Heavy- and light-chain changes in an antibody Fv modelled against a DUF5615 domain-containing protein

The target was a DUF5615 domain-containing protein from a Chloroflexota bacterium; the sequence used may be one domain of a longer protein.

Target sequence: MRFVLDESADARLLPHLNALGHDVTRLGTDYPLGLPDHRVLAVAHEEYRILITNDTDFGELVFHHRQPHSGVILFRLGSYVPLPIRIARLDDVLHRYSDHLEEFLVVTLQRIRVRGAPLR

The binder was an antibody Fv with one heavy and one light variable domain, numbered sequentially along each chain.

Starting Fv, heavy and light chains: VH: EVQLVESGGGLVQPGGSLRLSCAASGFTFSNSLMHWVRQAPGKGLEWVASINLINGLTSYADSVKGRFTISADTSKNTAYLQMNSLRAEDTAVYYCARQELIVTPGHYTTSDGLDYWGQGTLVTVSS VL: DIQMTQSPSSLSASVGDRVTITCRASQSIHSLAAWYQQKPGKAPKLLIYSNNKLQSGVPSRFSGSRSGTDFTLTISSLQPEDFATYYCQQQYGNIVTFGQGTKVEIK

A model of the two together, with the target as the first chain:
């Protein structure tokens, strides 16, 4: 799979994804600094990458503004959640929702939710 | 100057074993995803196996899984393909090819495409 | 698993012709295409990566494009050195898949 993490996501997920054999990039290291969210989502889509983010503003871009994308994983876990739990939730997404990775996924401690599919 | 040189091909009987070597130079070998790709006479390219030299992760085509083992020795800048239980359909020219991994602090990114290839080594499986 | 269906399997063309080769992937929403040229007795050579980017040293008459799961290699004006076999390729993680190849022959 191909992923990109924005600056809001836990960057320690990157070596985990690498260890699973995924192609990963990160805002703040692999792209020009200071990209606004609509550009972040556009770059992810242009490169056919699933965006991993904690930033709820991407929901508005996708569902209100109908911006195209190649998949979004929005983590709503909270800032105090330890890394092993973040890794476990990511692994659960990749195992249980593998047929939905092109969609908008909302991940909490309790559930994984597919938010309505946007028009492409 | 990137170079990949395969060796170890030859004639082997069905059920036999052979080990191929891919000697690399001109790049940071440990920052590579190394591939074996084969081509049967008159046929197209078939991917066989890969090894990620940063984390050791290996992958195999279904046609060779359980029979072939990819490995590497970073002290010798050499990748290997151990081929066991060889069959007539394994007859091919075997290429090694490089895919670059770009290391940054905390992770690496994967370059697209197999940018350098060796000239190949012929494996013939025949009685 | 990603399957690549490349067409045509062969074509005949004259120097100066525009040539188009197509690959279709069964599932490629998150993968990119690469294109390779192979001459008889030689190793493949990377031409195009990331759908449409030219590898260093590749002439500008080569171009690539993508529409959904359809990937296209175009040679705008075929040259004598372009008679070869062409392969598309996709990658899912560390697993690589090649198309069946297209032999471009002199008419």
């Amino acid at each position: 799979m191909r992923f990109v993490l924005d600056e809001s996501a836990d960057a320690r997920l990157l070596p985990h994804l690498n260890a699973l054999g995924h192609d990963v990039t990160r805002l703040g290291t692999d792209y020009p600094l200071g990209l606004p969210d609509h550009r972040v989502l556009a770059v992810a889509h242009e490169e056919y990458r699933i965006l991993i983010t904690n930033d709820t503003d991407f929901g508005e871009l996708v569902f209100h503004h109908r911006q195209p994308h190649s998949g979004v994983i929005l983590f709503r876990l909270g800032s105090y959640v330890p890394l092993p739990i973040r890794i476990a939730r990511l692994d659960d997404v990749l195992h249980r929702y593998s047929d939905h990775l092109e969609e908008f996924l909302v991940v909490t401690l309790q559930r994984i939710r597919v938010r309505g599919a946007p028009l492409r | 100057e990137v170079q990949l040189v395969e060796s170890g091909g030859g004639l082997v009987q069905p059920g036999g074993s052979l080990r191929l070597s891919c000697a690399a130079s001109g790049f940071t070998f440990s920052n590579s995803l190394m591939h074996w790709v084969r081509q049967a006479p008159g046929k197209g390219l078939e991917w066989v196996a890969s090894i990620n030299l940063i984390n050791g992760l290996t992958s195999y085509a279904d046609s060779v899984k359980g029979r072939f083992t990819i490995s590497a020795d970073t002290s010798k800048n050499t990748a290997y393909l151990q081929m066991n239980s060889l069959r007539a359909e394994d007859t091919a020219v075997y290429y090694c090819a490089r895919q670059e991994l770009i290391v940054t602090p905390g992770h690496y990114t994967t370059s697209d495409g197999l940018d350098y290839w060796g000239q190949g080594t012929l494996v013939t499986v025949s009685s | 698993d990603i399957q690549m269906t490349q067409s045509p399997s062969s074509l005949s063309a004259s120097v100066g012709d525009r040539v188009t080769i197509t690959c279709r992937a069964s599932q490629s929403i998150h993968s990119l295409a690469a294109w390779y040229q192979q001459k008889p007795g030689k190793a493949p050579k990377l031409l195009i990566y990331s759908n449409n980017k030219l590898q260093s040293g590749v002439p500008s008459r080569f171009s690539g494009s993508r529409s959904g799961t359809d990937f296209t290699l175009t040679i705008s004006s075929l040259q004598p050195e372009d008679f070869a076999t062409y392969y598309c390729q996709q990658q899912y993680g560390n697993i690589v898949t090649f198309g069946q190849g297209t032999k471009v022959e002199i008419k």

The structures were computed, and the outcomes come from predicted interface scores rather than measured affinities. Whether any of these designs binds in reality is unknown.

The modelled site brought together several separate stretches of the target: the N-terminal Met1 and Arg2, a helical face from Ala11 to Leu20, the strand from Asp23 to Arg26, the loop at Thr29 and Asp30, the segment from Glu47 to Ile50, and the loop residues Ser70, Leu101 and Glu102. It was therefore a mixed surface, with apolar patches on the helix and acidic residues at its edges.

In the starting design, the heavy chain covered the helix and the strand. The side chain of heavy Asn55 hydrogen-bonded to the backbone of target Asn18, and heavy Tyr108 held the same residue through both its backbone and its side chain. Heavy His107 lay against target Leu14 and Val24 and hydrogen-bonded to target Asp30. Heavy Thr109 and Thr110 met target Thr25 and Asp23, and heavy Asp112 formed a salt bridge with target Arg2. The light chain covered the N-terminus and neighbouring loops, chiefly through Ile29, His30, Leu32, Arg66 and Tyr92.

Each mutant below was built on the running best and compared with it.

1. Heavy G106Y. The interface with the target after this change was predicted to be much less stable, and the starting design remained the running best. Heavy Gly106, in CDR-H3, had only marginal contact with target Leu14 and Pro15. In the model, Tyr106 instead met target Tyr31, Pro32 and Val43 and hydrogen-bonded to Arg39, while the whole binder moved. Heavy Asn55 lost its bond to target Asn18, and heavy His107 left Leu14 and Val24 for Tyr31 and Glu47. The bulk of the tyrosine was probably too great for the original arrangement.

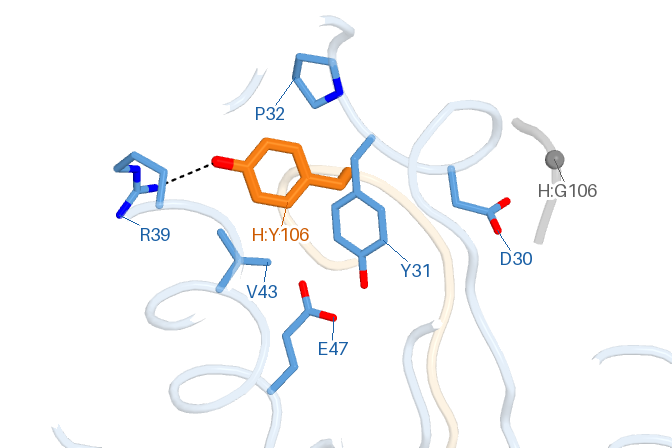
Close-up of heavy G106Y with target Asp30, Tyr31, Pro32, Arg39, Val43 and Glu47; the old side chain is gray, the new one orange and the target's residues blue, with the old binder laid onto the new pose. Each close-up shows one of several predicted models, with close polar atoms joined by dashes; a bond that most other predictions lack is treated as absent in the text.

2. Light G93K. Binding to the target under this change was predicted to be preserved, at about the level of the running best, which was kept. Light Gly93, in CDR-L3, sat at the margin of the interface near target Met1 and Gly21. The lysine that replaced it made no lasting contact with the target, and light His30 lost its packing against target Ser70. A side chain that finds no partner would be expected to change little, which fits this result.

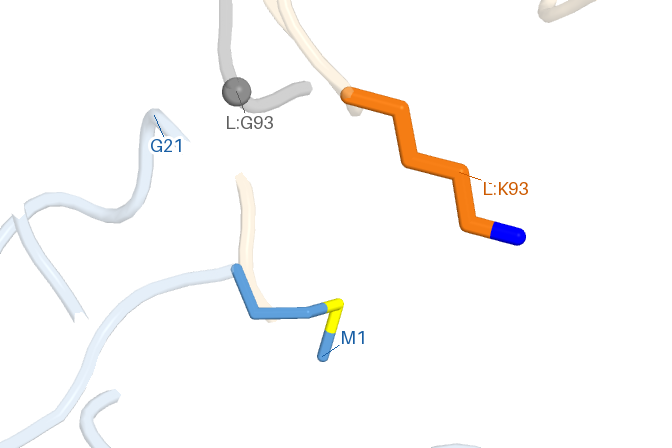
Close-up of light G93K with target Met1 and Gly21.

3. Heavy N55Y. Judged against the running best, this change was predicted to confer diminished binding to the target, and it was not kept. Heavy Asn55, in CDR-H2, had hydrogen-bonded through its side chain to the backbone of target Asn18. Tyr55 lay against target Asn18 and Ala19 but did not keep that bond. Heavy Leu57 gained contact with target Leu20, and heavy His107 exchanged Val24 for Thr29. The added aromatic surface apparently did not make up for the lost polar contact.

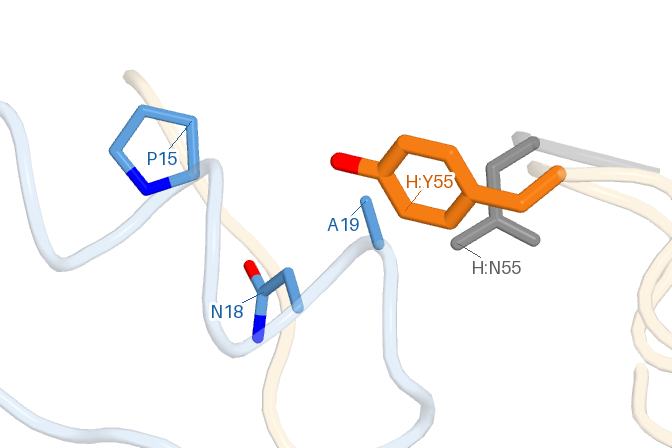
Close-up of heavy N55Y with target Pro15, Asn18 and Ala19.

4. Heavy T110S. Next to the running best, this variant was predicted to bind the target about equally well, and the running best stayed in place. Heavy Thr110, in CDR-H3, had rested against target Asp23. Ser110 hydrogen-bonded to the same aspartate through both backbone and side chain, and neighbouring heavy Thr109 also bonded to it. Serine keeps the hydroxyl of threonine and loses only a methyl group, which may be why so little changed overall.

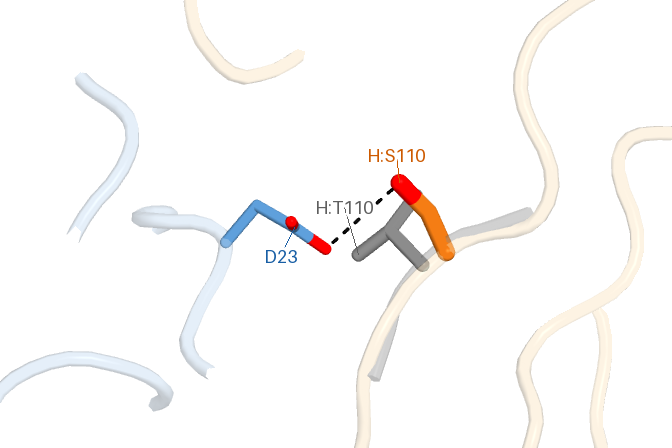
Close-up of heavy T110S with target Asp23.

5. Heavy Y108G. The interface with the target after this change was predicted to be far less stable, and the mutant was set aside. Heavy Tyr108, in CDR-H3, had gripped target Asn18 with a backbone hydrogen bond, a side-chain hydrogen bond to the target's backbone, and its ring. Glycine has no side chain to supply the last two, and the model gave no reliable placement for the variant. Loss of the tyrosine side chain is the likely cause.

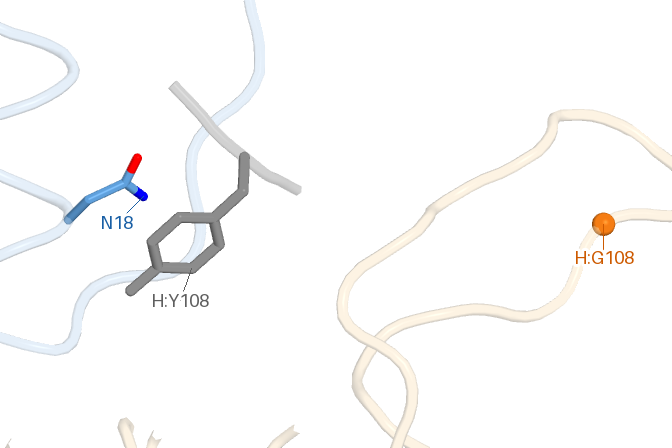
Close-up of heavy Y108G with target Asn18, the variant laid onto the earlier design's pose.

6. Heavy L57R. Binding to the target under this change was predicted to be severely impaired, so the starting design was retained. Heavy Leu57, in CDR-H2, had stood close to target Ala19, Leu20 and Gly21 with little real contact. Arg57 did lie against target Leu20, but heavy His107 lost its contact with target Val24. A charged side chain probably suits this apolar stretch of the target poorly, even where it gains contact.

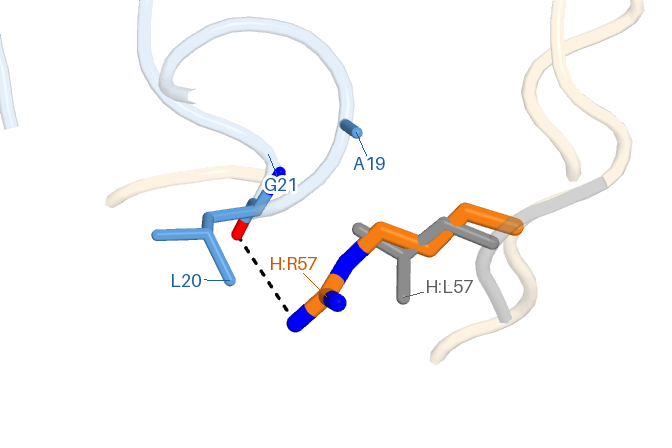
Close-up of heavy L57R with target Ala19, Leu20 and Gly21.

7. Heavy T110K. Judged against the running best, this change was predicted to confer greatly diminished binding to the target, and it was dropped. The threonine had rested against target Asp23, so a lysine might have been expected to find an opposite charge there. Instead, the variant could not be placed with confidence. The greater length of lysine may have been harder to accommodate than its charge was useful, though without a dependable model this remains a guess.

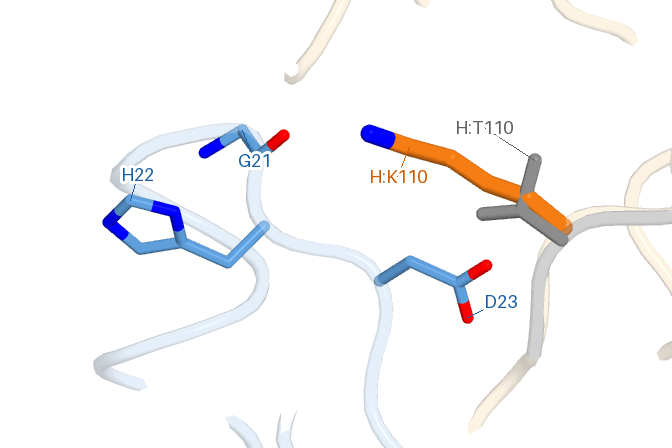
Close-up of heavy T110K with target Gly21, His22 and Asp23, the variant laid onto the earlier design's pose.

8. Heavy G106R. Next to the running best, this variant was predicted to bind the target about equally well, and it did not replace it. Where heavy Gly106 had only grazed target Leu14 and Pro15, Arg106 lay against target Ala11. Heavy Thr104 and His107 both gained contact with target Thr29. The arginine found no acidic partner in the model, which may be why these extra contacts brought no predicted gain.

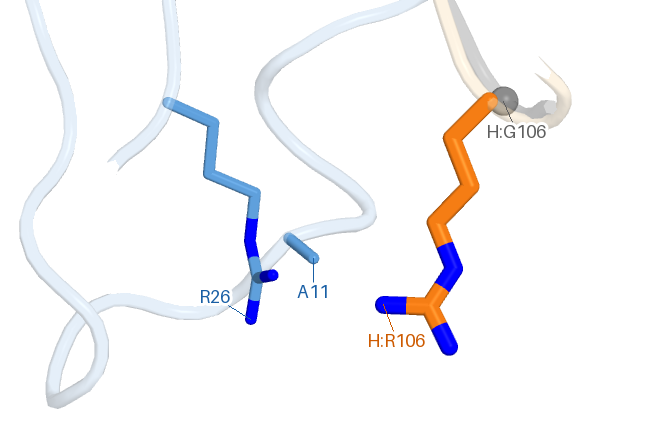
Close-up of heavy G106R with target Ala11 and Arg26.

9. Light S31Y. The interface with the target after this change was predicted to be far less stable, and the change was not carried forward. Light Ser31, in CDR-L1, had made only slight contact with target Arg2. With tyrosine in its place, no trustworthy arrangement of the complex emerged, so there are no new contacts to interpret. The large increase in size is a plausible cause.

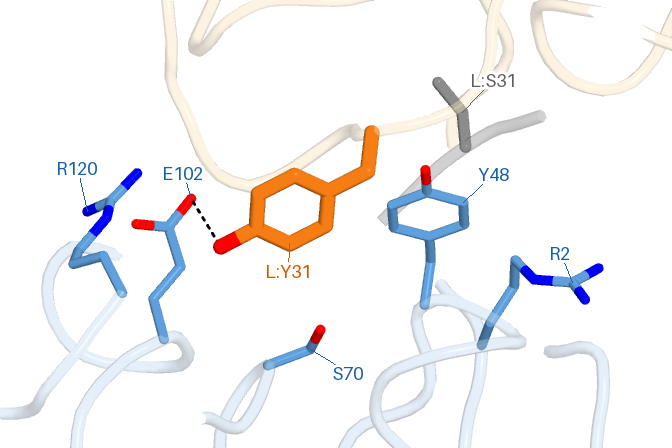
Close-up of light S31Y with target Arg2, Tyr48, Ser70, Glu102 and Arg120.

10. Light Y92D. Binding to the target under this change was predicted to be improved, and the mutant became the running best. Light Tyr92, in CDR-L3, had lain against target Met1. The side chain of Asp92 instead hydrogen-bonded to the backbone of Met1, while light His30 lost its contact with target Glu102. A short, polar side chain able to bond to the exposed backbone probably served better here than an aromatic ring.

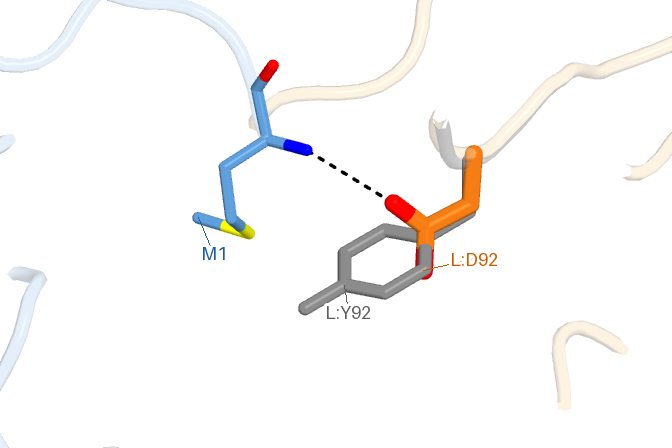
Close-up of light Y92D with target Met1.

11. Heavy H107L. Judged against the running best, which now carried light Y92D, this change was predicted to confer greatly diminished binding to the target, and it was rejected. Heavy His107, in CDR-H3, had touched target Leu14 and Val24 and hydrogen-bonded to target Asp30. Leucine is apolar and cannot make that bond, and the variant had no dependable modelled placement. Loss of the polar function is a likely contributor.

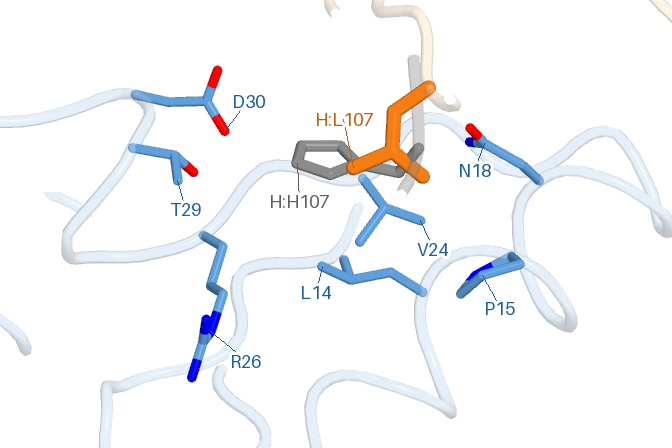
Close-up of heavy H107L with target Leu14, Pro15, Asn18, Val24, Arg26, Thr29 and Asp30.

12. Heavy T104R. Next to the running best, this variant was predicted to bind the target better, and it was carried forward together with light Y92D. Heavy Thr104, in CDR-H3, had been close to target Asp30 without engaging it firmly. Arg104 formed a salt bridge with that aspartate, and light His30 regained its contact with target Glu102. The pairing of opposite charges probably accounts for much of the predicted gain.

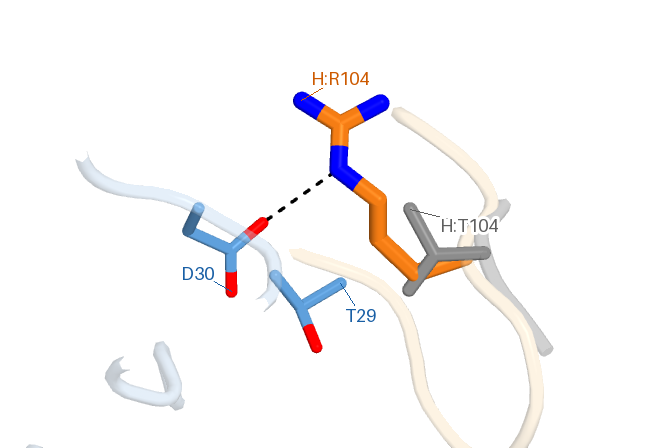
Close-up of heavy T104R with target Thr29 and Asp30.

13. Light L32Y. The interface with the target after this change was predicted to be less stable, and the running best was unchanged. Light Leu32, in CDR-L1, had lain against target Arg2 and Tyr48. Tyr32 kept both and added Glu47. Elsewhere, heavy Thr109 exchanged its contact with target Thr25 for a hydrogen bond to Asp23, and the backbone of light His30 lost its bond to target Arg2. With contacts both gained and lost, the model does not clearly explain the decline.

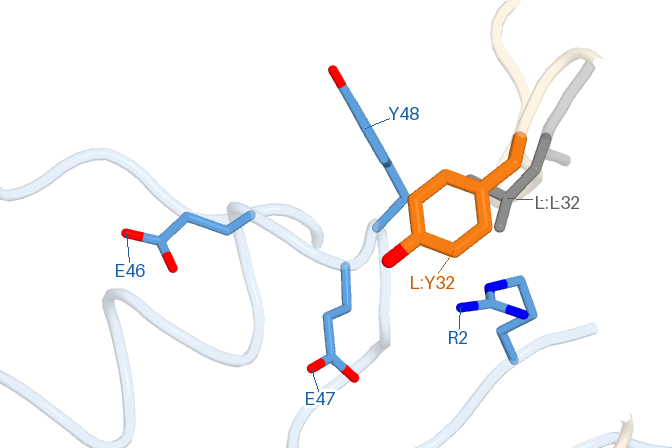
Close-up of light L32Y with target Arg2, Glu46, Glu47 and Tyr48.

14. Heavy Y108T. Binding to the target under this change was predicted to be impaired, and the tyrosine was retained. Thr108 kept the backbone hydrogen bond to target Asn18 but lost both the side-chain bond and the ring contact. Heavy Thr109 gained a hydrogen bond to the backbone of target Val24. As with glycine at this position, the lost tyrosine side chain is the probable cause.

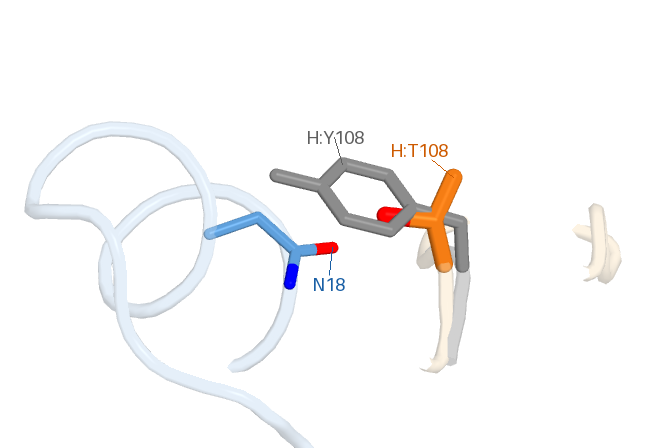
Close-up of heavy Y108T with target Asn18.

15. Heavy H107T. Judged against the running best, this change was predicted to confer much poorer binding to the target, and it was discarded. Thr107 still touched target Leu14 but lost both Val24 and the hydrogen bond to Asp30. Threonine is polar, yet smaller than histidine and not aromatic, so it probably could not fill the same space and reach the same partners.

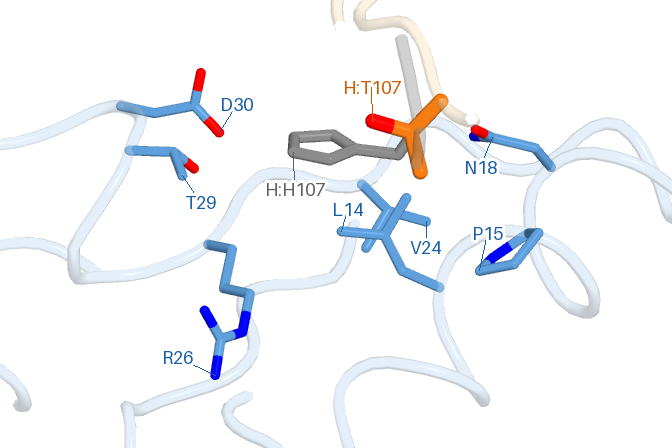
Close-up of heavy H107T with target Leu14, Pro15, Asn18, Val24, Arg26, Thr29 and Asp30.

16. Heavy G106D. Next to the running best, this variant was predicted to bind the target better, and it was adopted alongside light Y92D and heavy T104R. Asp106 itself made only faint contact with target Ala11, Leu14 and Pro15, much as the glycine had. Heavy Thr109 gained a hydrogen bond to target Asp23, but the same bond had appeared in heavy T110S without a predicted gain. The contacts therefore leave the improvement largely unexplained.

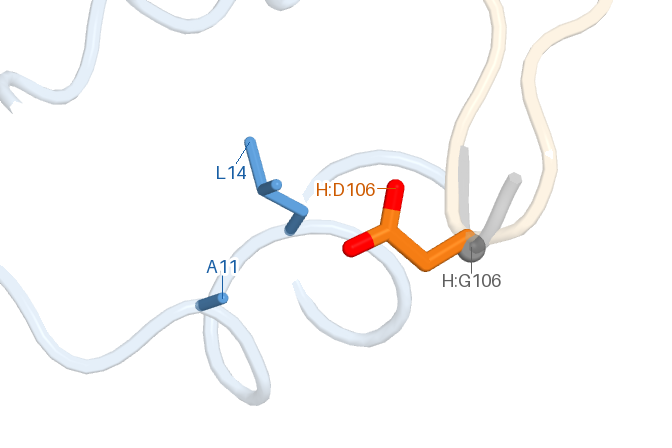
Close-up of heavy G106D with target Ala11 and Leu14.

The overall best design was thus the starting Fv with heavy T104R/G106D and light Y92D, and it was predicted to bind far better than the starting design.

Final Fv, heavy and light chains: VH: EVQLVESGGGLVQPGGSLRLSCAASGFTFSNSLMHWVRQAPGKGLEWVASINLINGLTSYADSVKGRFTISADTSKNTAYLQMNSLRAEDTAVYYCARQELIVRPDHYTTSDGLDYWGQGTLVTVSS VL: DIQMTQSPSSLSASVGDRVTITCRASQSIHSLAAWYQQKPGKAPKLLIYSNNKLQSGVPSRFSGSRSGTDFTLTISSLQPEDFATYYCQQQDGNIVTFGQGTKVEIK

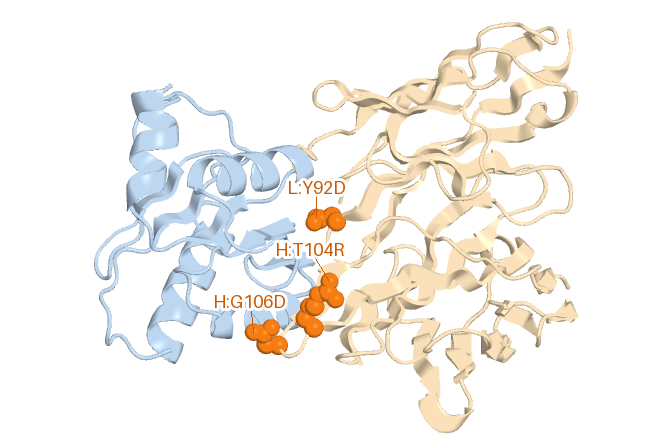
The whole final complex, with the target in pale blue, the binder in pale orange and the side chains that differ from the start as orange spheres.

What the predictions favored was a CDR-H3 that kept its central residues and gained charge beside them. Heavy Tyr108 appeared to need its full side chain against target Asn18, since both glycine and threonine were predicted to be worse. Heavy His107 appeared to need an aromatic, polar side chain that could reach target Leu14, Val24 and Asp30 together; neither leucine nor threonine sufficed. At heavy 104, a long basic side chain suited target Asp30. At heavy 110, a small hydroxyl residue was favored beside target Asp23, and lysine was to be avoided.

Heavy 106 depended on the side chain: tyrosine was strongly disfavored, arginine was neutral, and aspartate was favored for reasons the contacts do not show. Aspartate was also tried on a later background than the other two, so the comparison is not exact.

In CDR-H2, the predictions favored a polar side chain at heavy 55 that could bond to the backbone of target Asn18, and an uncharged, apolar one at heavy 57 near target Leu20. On the light chain, they favored a short acidic residue at 92 for the backbone of target Met1, leucine at 32 rather than tyrosine, and a small residue at 31. Light 93 tolerated lysine without benefit.

Most of these positions were tested with only one or two substitutions. Light His30 made many of the modelled contacts but was never changed, so its importance remains open. So does that of heavy Asp112, whose starting salt bridge with target Arg2 was absent from the final model.